# Changing a nanobody against a DUF1893 domain-containing protein

The target was a DUF1893 domain-containing protein from the TACK group, possibly a single domain of it: MLKNDLSFVIVKNGEILFESREGGVRKILETVRDHGQKLVNSALADKVVGKAVMLIALKVGFDSIYAKILSKSALDIASKANKSLVFDEVVESILNKDGTDICPFEKSVKFVEDPEIAYNILCKMVFK

The starting nanobody, numbered sequentially along its chain like the target, was: QVQLQESGGGLVQAGGSLRLSCAASGRTSSISTIGWFRQAPGKEREFVTAIDLPLGTTNYADSVKGRFTISRDNAKNTAYLQMNSLKPEDTAVYYCAGARRGVLRNIGAFDYWGQGTQVTVSS

In silico complex, binder last:
Amino acid sequence: MLKNDLSFVIVKNGEILFESREGGVRKILETVRDHGQKLVNSALADKVVGKAVMLIALKVGFDSIYAKILSKSALDIASKANKSLVFDEVVESILNKDGTDICPFEKSVKFVEDPEIAYNILCKMVFK
Amino acid sequence: QVQLQESGGGLVQAGGSLRLSCAASGRTSSISTIGWFRQAPGKEREFVTAIDLPLGTTNYADSVKGRFTISRDNAKNTAYLQMNSLKPEDTAVYYCAGARRGVLRNIGAFDYWGQGTQVTVSS
Repeated sequence: MLKNDLSFVIVKNGEILFESREGGVRKILETVRDHGQKLVNSALADKVVGKAVMLIALKVGFDSIYAKILSKSALDIASKANKSLVFDEVVESILNKDGTDICPFEKSVKFVEDPEIAYNILCKMVFK
Repeated sequence: QVQLQESGGGLVQAGGSLRLSCAASGRTSSISTIGWFRQAPGKEREFVTAIDLPLGTTNYADSVKGRFTISRDNAKNTAYLQMNSLKPEDTAVYYCAGARRGVLRNIGAFDYWGQGTQVTVSS
């Protein structure tokens, strides 16, 4: 499904549309910003899916999501949205690089459930 | 490697209740998700409900929400489907399914399947 050195891959009709080794939410946000309509009804495989990535996925309309590591809050959002999801492991939260605190992107959408609002918040953080 | 056996199917009047059981045997520690699917004659197999065993999180198809309840008994390696307020459109073969991975609604990700048990709801 997802090679060890990839952060995410997007597949549609059995073909890879995009892939990235770059961690964090920046690259997936760039891909969604630049190619949004092409991504509808595609599949996302992502190494680490927190609530932020899940809300981006709901905004985009990915048909299905495959996560190696999934946060509890991402699972809750996907369940409420009746999303097709496969995951290997669940963690309580997605941590920052140092492992000392919750990821800033996760904090920014902690109380957000609307995918469009989340997308706007995340874009403001990343594309200043 | 894992076997799943459904029981509890049968004929019931509309408005009635029925409880299905799914007994798991073999390497049951490898199962992370147990779900129920159903297939009416001439239709594709459809998702009914599932439970993620580590977290206990449940998910239901809209057509059964509020009427059906999935539960488990880890000591007996058994999952249950309580079906209340049954309707003729609930008539189907009900299948228990198990997955080694966490799964939400993705039928293709279920690794193990039971043989099915018939549920018939008469008007």

All structures and all shifts in binding were predicted by computation, and none was checked by measurement.

## Step 1: Leu104Ile/Asn106Leu

This pair of CDR3 changes was computed to be strongly unfavorable, and the starting design remained the current lead. Ile104 kept the backbone hydrogen bond to target Leu85, but its side chain moved from target Ala78 and Ser79 toward Leu75. Leu106 lay against target Ser84, whereas asparagine had rested on Val86. Either shift could have contributed.

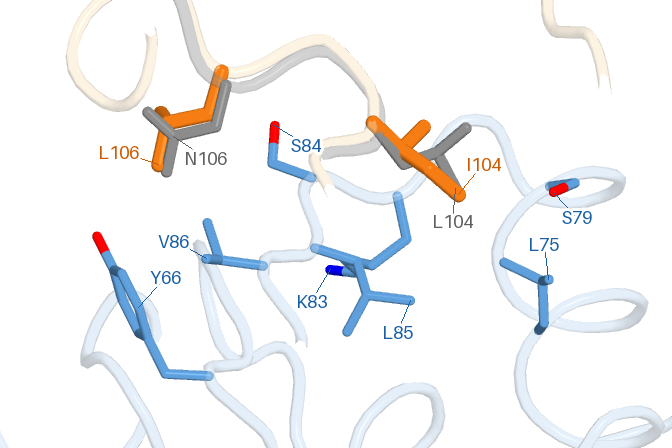
Leu104Ile/Asn106Leu is shown near target Leu75, Ser79, Ser84, Leu85 and Val86, with old side chains gray, new ones orange and target residues blue. Each close-up shows one of several predicted models, with close polar atoms joined by dashes; some don't hold up in repeat predictions, and the text doesn't count them.

## Step 2: Asp52Tyr/Thr57Ile

Together, these CDR2 changes were computed to be favorable, and both entered the current lead. Asp52 had only grazed target Phe87, and Thr57 had hardly reached target Leu75. Now Tyr52 lay against Phe87 and Val90, and Ile57 against Leu75. Fuller coverage of this nonpolar surface probably helped, though neither change could be credited alone.

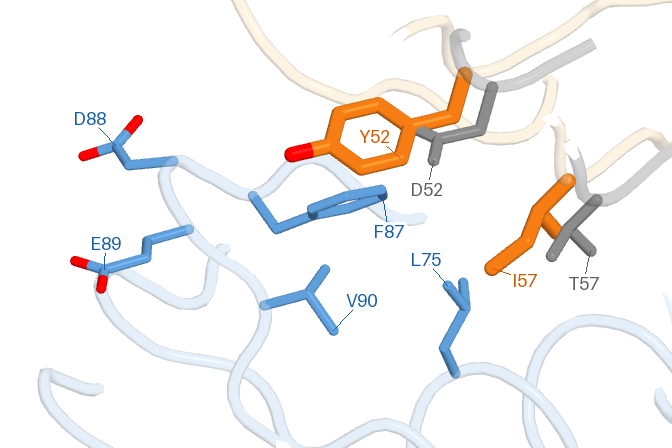
Asp52Tyr/Thr57Ile is shown with target Leu75, Phe87 and Val90.

## Step 3: Arg101Ala/Gly102Thr

The result here was computed to be highly unfavorable, and the pair was dropped. In CDR3, Arg101 had leaned on target Val86 while Gly102 hydrogen-bonded to target Phe87, backbone to backbone. The variant could not be placed reliably. Alanine removed most of one side chain, and threonine added bulk where the two backbones met.

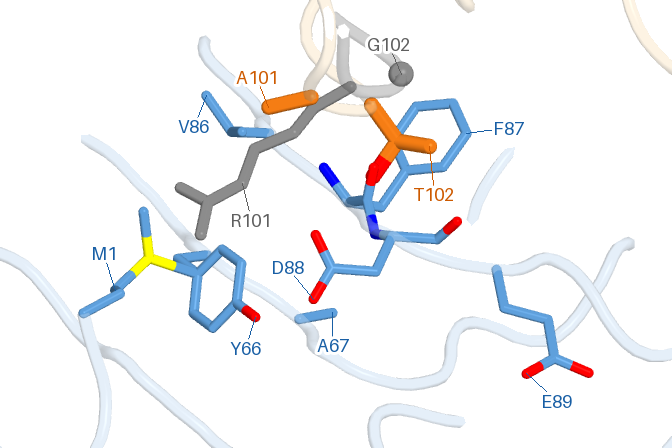
Arg101Ala/Gly102Thr is laid onto the earlier design's pose, beside target Val86, Phe87 and Asp88.

## Step 4: Arg101Asn/Gly102Leu

These changes were computed to be very unfavorable and were not kept. No trustworthy binding geometry replaced the contacts with target Val86 and Phe87. Glycine fits tight spaces and adopts backbone angles that strain other residues, so losing Gly102 was a plausible cause, as was shortening Arg101.

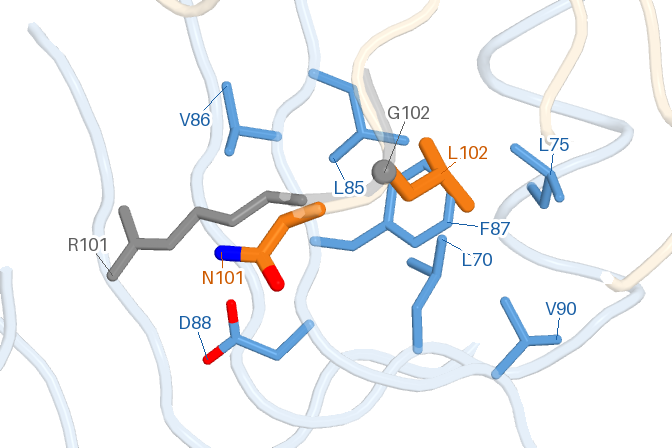
Arg101Asn/Gly102Leu is overlaid on the earlier pose, with target Leu85, Val86 and Phe87.

## Step 5: Leu55Phe/Thr58Val

This CDR2 pair was computed to be unfavorable, leaving the current lead in place. Phe55 met target Val90, as leucine had, and Val58 just brushed target Ser79, where threonine had made no lasting contact. Meanwhile, binder Asn106 lost a hydrogen bond to target Ser84, and binder Ala109 left target Val86. The cost may therefore have arisen in CDR3, away from the changes.

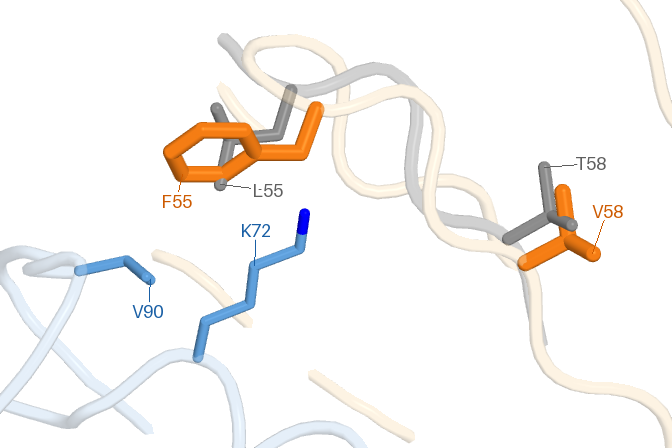
Leu55Phe/Thr58Val is shown with target Lys72 and Val90.

## Step 6: Ile57Glu

Glutamate at this CDR2 position was computed to be favorable and joined the current lead. It gave up isoleucine's contact with target Leu75 and brought a negative charge near target Asp76, both normally drawbacks. Binder Asn59 did gain a hydrogen bond to the backbone of target Ser79, but the contacts did not fully explain the improvement.

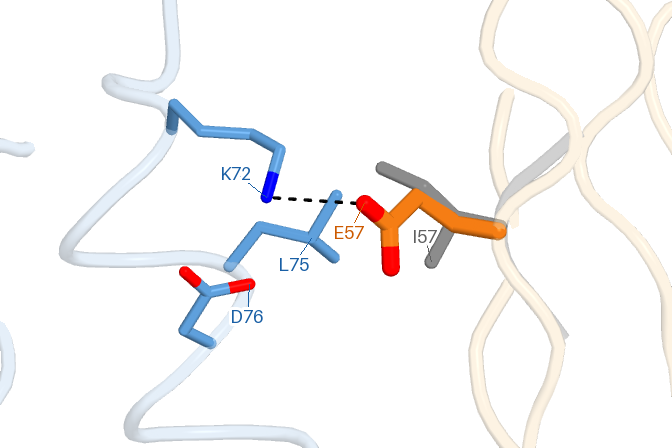
Ile57Glu is shown with target Lys72, Leu75 and Asp76.

## Step 7: Phe110Tyr

Adding a hydroxyl to this CDR3 ring was computed to be unfavorable, so phenylalanine stayed. Neither residue touched the target consistently, and the contacts offered no explanation. An effect on the loop's own shape was one possibility.

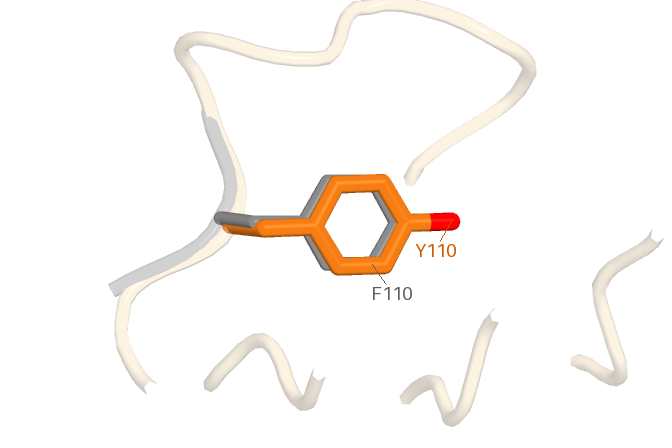
Phe110Tyr is shown with no target residue close enough to draw.

## Step 8: Tyr52Asn/Leu104Ile

The combination was computed to be unfavorable and was set aside. Asn52 still reached target Phe87 but lost Val90, while Ile104 traded target Leu75 for Asn82. Binder Asn59 lost its hydrogen bonds to target Ser79, and binder Glu57 gained one. A smaller, polar residue at 52 may have covered the nonpolar patch less well, although that change was not isolated.

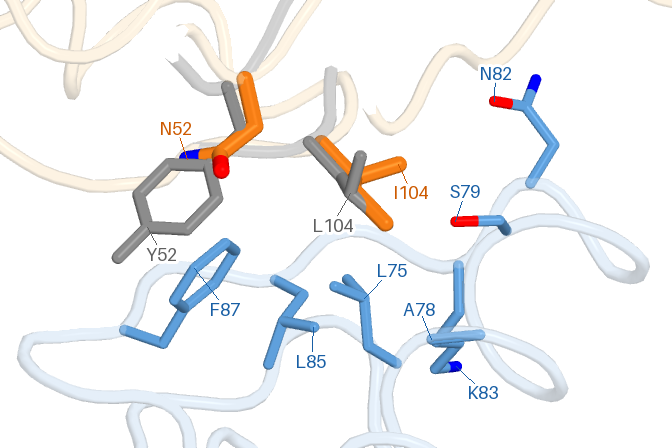
Tyr52Asn/Leu104Ile is shown with target Leu75, Ser79, Asn82, Leu85 and Phe87.

## Step 9: Leu55Glu

This change was computed to be roughly neutral, and the current lead kept leucine. Glu55 preserved the contact with target Val90 and added a salt bridge to target Lys72. Surface salt bridges often gain little, because both charges must give up some surrounding water, and that may have applied here.

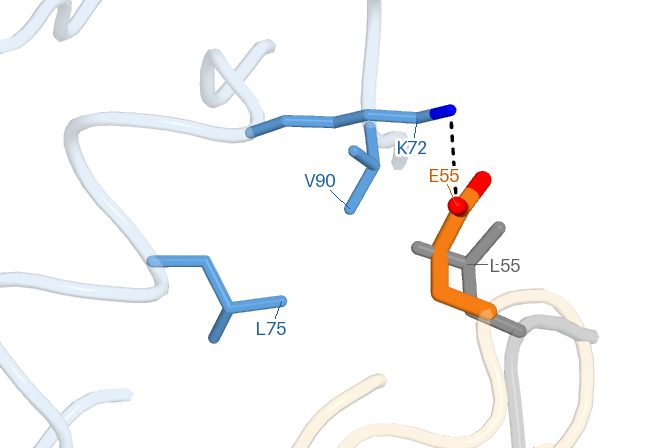
Leu55Glu is shown with target Lys72, Leu75 and Val90.

## Step 10: Leu104His/Arg105Thr

Changing these CDR3 neighbors was computed to be severely unfavorable, and neither change was retained. Leu104 had nestled among target Leu75, Ala78, Ser79 and Leu85, between a helix and a strand, and Arg105 had hydrogen-bonded to target Asn82. The variant's position was left uncertain. A polar ring may have suited that largely nonpolar niche poorly, and threonine lacked arginine's reach.

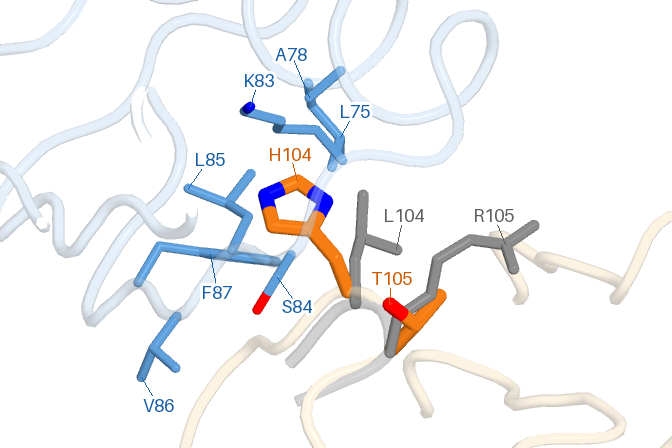
Leu104His/Arg105Thr is laid onto the earlier pose, near target Leu75, Ala78 and Leu85.

## Step 11: Leu55Phe/Gly102Ser

The two changes were computed to be strongly unfavorable and were discarded. The contacts of Leu55 with target Val90 and Gly102 with target Phe87 gave way to an unreliable model. Phe55 had still allowed a defined complex in step 5, which cast suspicion on serine: even a small side chain at 102 might disturb the backbone pairing.

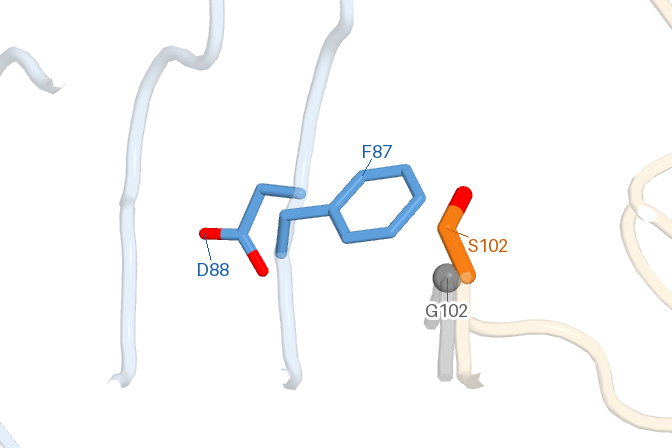
Gly102Ser is shown with target Phe87 and Asp88.

## Step 12: Leu55Tyr/Arg101His

By a wide margin, this pair was computed to be unfavorable, and the current lead stood. Tyr55 stayed against target Val90 and added a hydrogen bond to its backbone. His101 stayed against target Val86 and hydrogen-bonded to target Asp88. These contacts did not account for the loss, a reminder that extra hydrogen bonds need not improve a design.

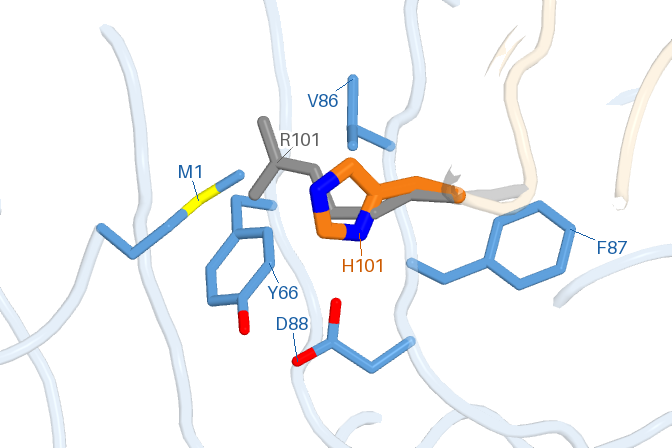
Arg101His is shown with target Tyr66, Val86, Phe87 and Asp88.

## Step 13: Arg101Tyr/Gly102Asn

This variant was computed to be highly unfavorable and went no further. The contacts with target Val86 and Phe87 could no longer be assessed, because no dependable arrangement emerged. Every variant lacking Gly102 had behaved this way, suggesting a need for glycine, though each had carried a second change.

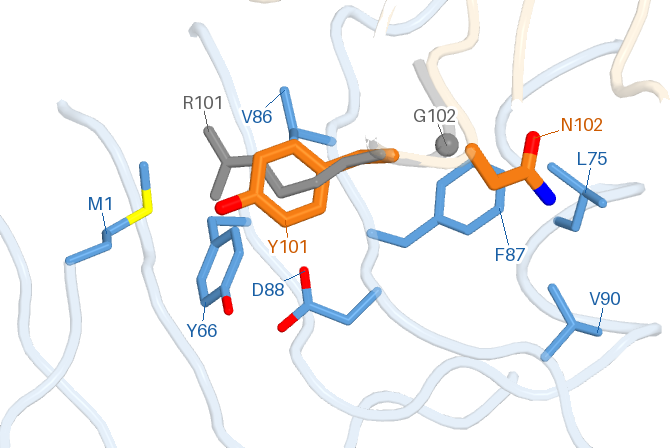
Arg101Tyr/Gly102Asn is overlaid on the earlier pose, with target Val86, Phe87 and Asp88.

## Step 14: Asn59Ser/Leu104Ile

Jointly, these changes were computed to be favorable, and both passed into the current lead. Ser59 rested against target Ser79 without asparagine's hydrogen bonds. Ile104 exchanged target Leu75 for Asn82 and kept its backbone bond to Leu85. Binder Glu57 now touched and hydrogen-bonded to Ser79, and framework Phe47 reached Asn82, although binder Arg105 and Asn106 lost hydrogen bonds to target Asn82 and Ser84, respectively.

The smaller serine may have let its neighbors settle closer to the helix. Ile104 had also appeared in two unfavorable pairs, so its own contribution remained unclear.

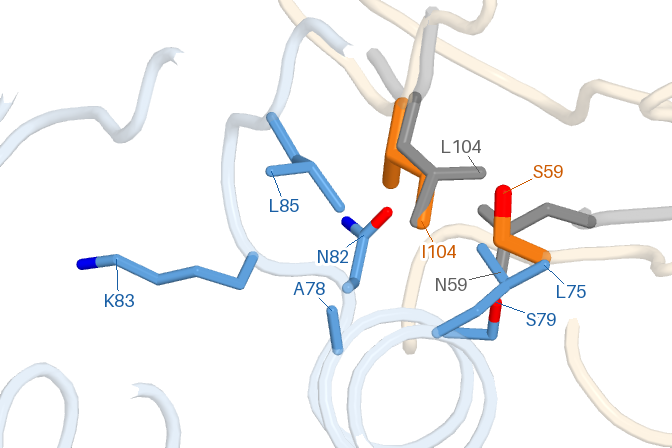
Asn59Ser/Leu104Ile is shown with target Ala78, Ser79, Asn82 and Leu85.

## Step 15: Ile104Pro

Proline was computed to be very unfavorable, so isoleucine remained. Ile104 had fitted against target Ala78, Ser79, Asn82 and Leu85, but the variant yielded no credible placement. Proline lacks a backbone NH and restricts the chain's shape, either of which could have broken the backbone pairing with Leu85.

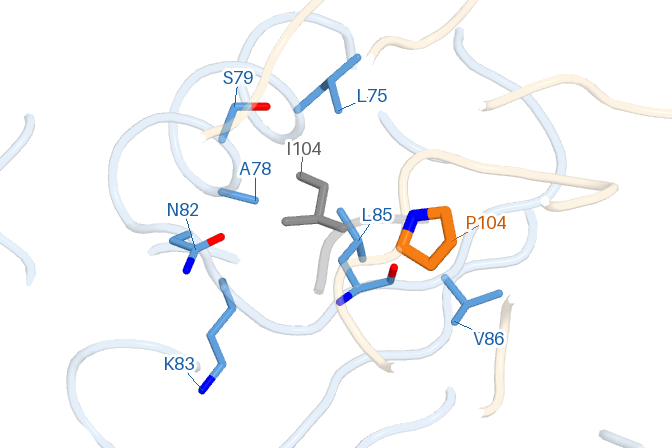
Ile104Pro is laid onto the earlier pose, with target Ala78, Ser79, Asn82 and Leu85.

## Step 16: Asn106Ser

Shortening this CDR3 side chain was computed to be unfavorable, and asparagine was kept. Asn106 had hydrogen-bonded to target Tyr66 and leaned on Val86, whereas serine merely skimmed target Ser84 and Val86. It was probably too short to do either job.

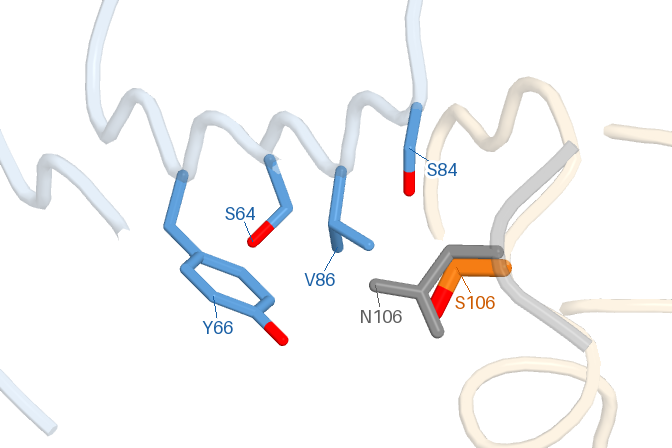
Asn106Ser is shown with target Tyr66, Ser84 and Val86.

## Step 17: Leu55Trp/Asn106Phe

The two aromatic changes were computed to be unfavorable and were not adopted. Trp55 retained leucine's contacts with target Lys72 and Val90 and reached Glu92, while binder Glu57 gained a salt bridge to Lys72. Phe106 touched target Val86 but could not hydrogen-bond to Tyr66. That loss echoed step 16, though tryptophan's bulk may also have mattered.

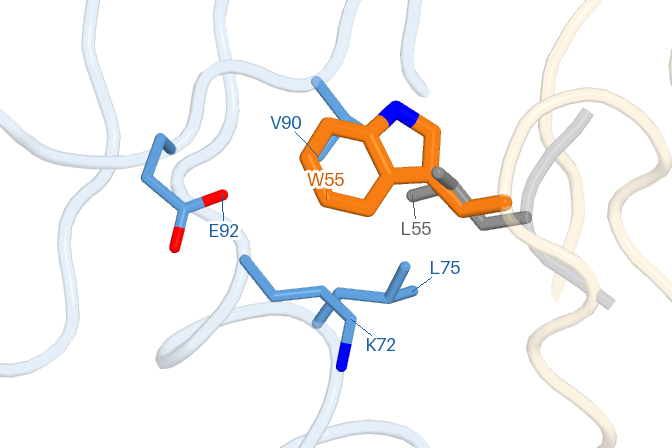
Leu55Trp is shown with target Lys72, Val90 and Glu92.

## Step 18: Ser59Asp

Aspartate here was computed to be unfavorable, and the current lead kept serine. Asp59 made only glancing contact with target Ser79 and Asn82. Binder Glu57 lost its hold on Ser79, and binder Phe47 left Asn82, although several CDR3 contacts returned. Much of the rearrangement from step 14 was thus undone, consistent with a preference for a small, uncharged residue at 59.

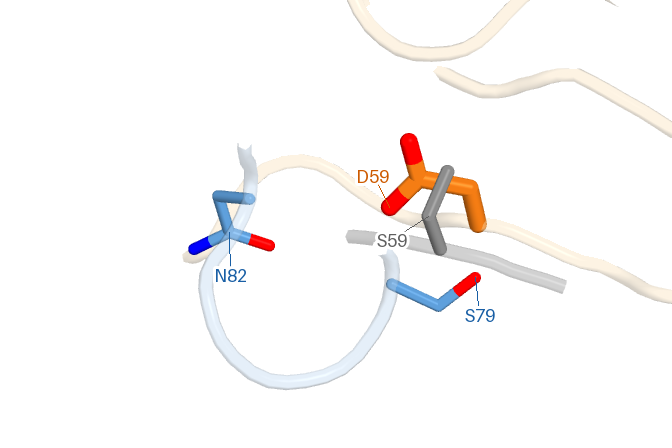
Ser59Asp is shown with target Ser79 and Asn82.

## The final design

The best design came from step 14 and carried Asp52Tyr/Thr57Glu/Asn59Ser/Leu104Ile. It was computed to be far more favorable than the start, with a confidently modelled interface.

Its sequence was: QVQLQESGGGLVQAGGSLRLSCAASGRTSSISTIGWFRQAPGKEREFVTAIYLPLGETSYADSVKGRFTISRDNAKNTAYLQMNSLKPEDTAVYYCAGARRGVIRNIGAFDYWGQGTQVTVSS

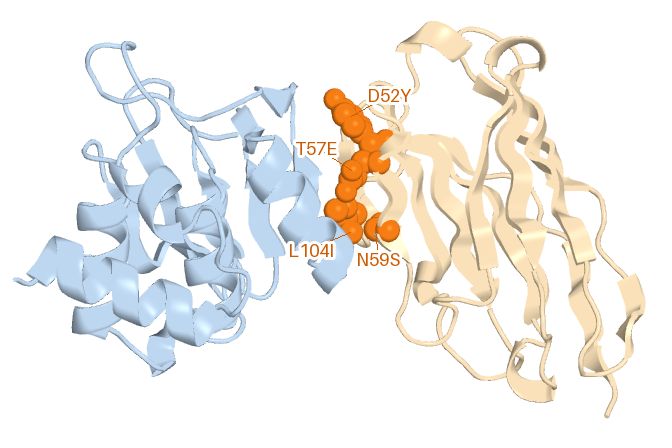
The whole final complex is shown with the target pale blue, the binder pale orange and side chains that differ from the start as orange spheres.

## What this target wants from a binder

The predictions favored a CDR3 that paired with the target's strand, through backbone hydrogen bonds from Gly102 to target Phe87 and from position 104 to target Leu85. This arrangement went with glycine at 102 and a branched, nonpolar leucine or isoleucine at 104. Long, positive Arg101 lay on target Val86 and formed a salt bridge with Asp88 in the final model, while Arg105 engaged target Asn82 and Ser84. Position 106 suited a polar side chain long enough to reach target Tyr66 while touching Val86.

In CDR2, the predictions favored aromatic Tyr52 over target Phe87 and Val90, with leucine, or about equally glutamate, at 55. Glu57 and a small, neutral Ser59 met the helix at target Ser79. From the framework, Phe47 touched target Asn82, and Lys65 hydrogen-bonded to the backbone of target Lys80.

The predictions argued against proline at 104, serine at 106, aspartate at 59 and tyrosine at 110, each tested alone. Replacing Arg101, Gly102 or Arg105, or placing histidine at 104 or an aromatic ring at 55, also looked best avoided, though that evidence came only from paired changes.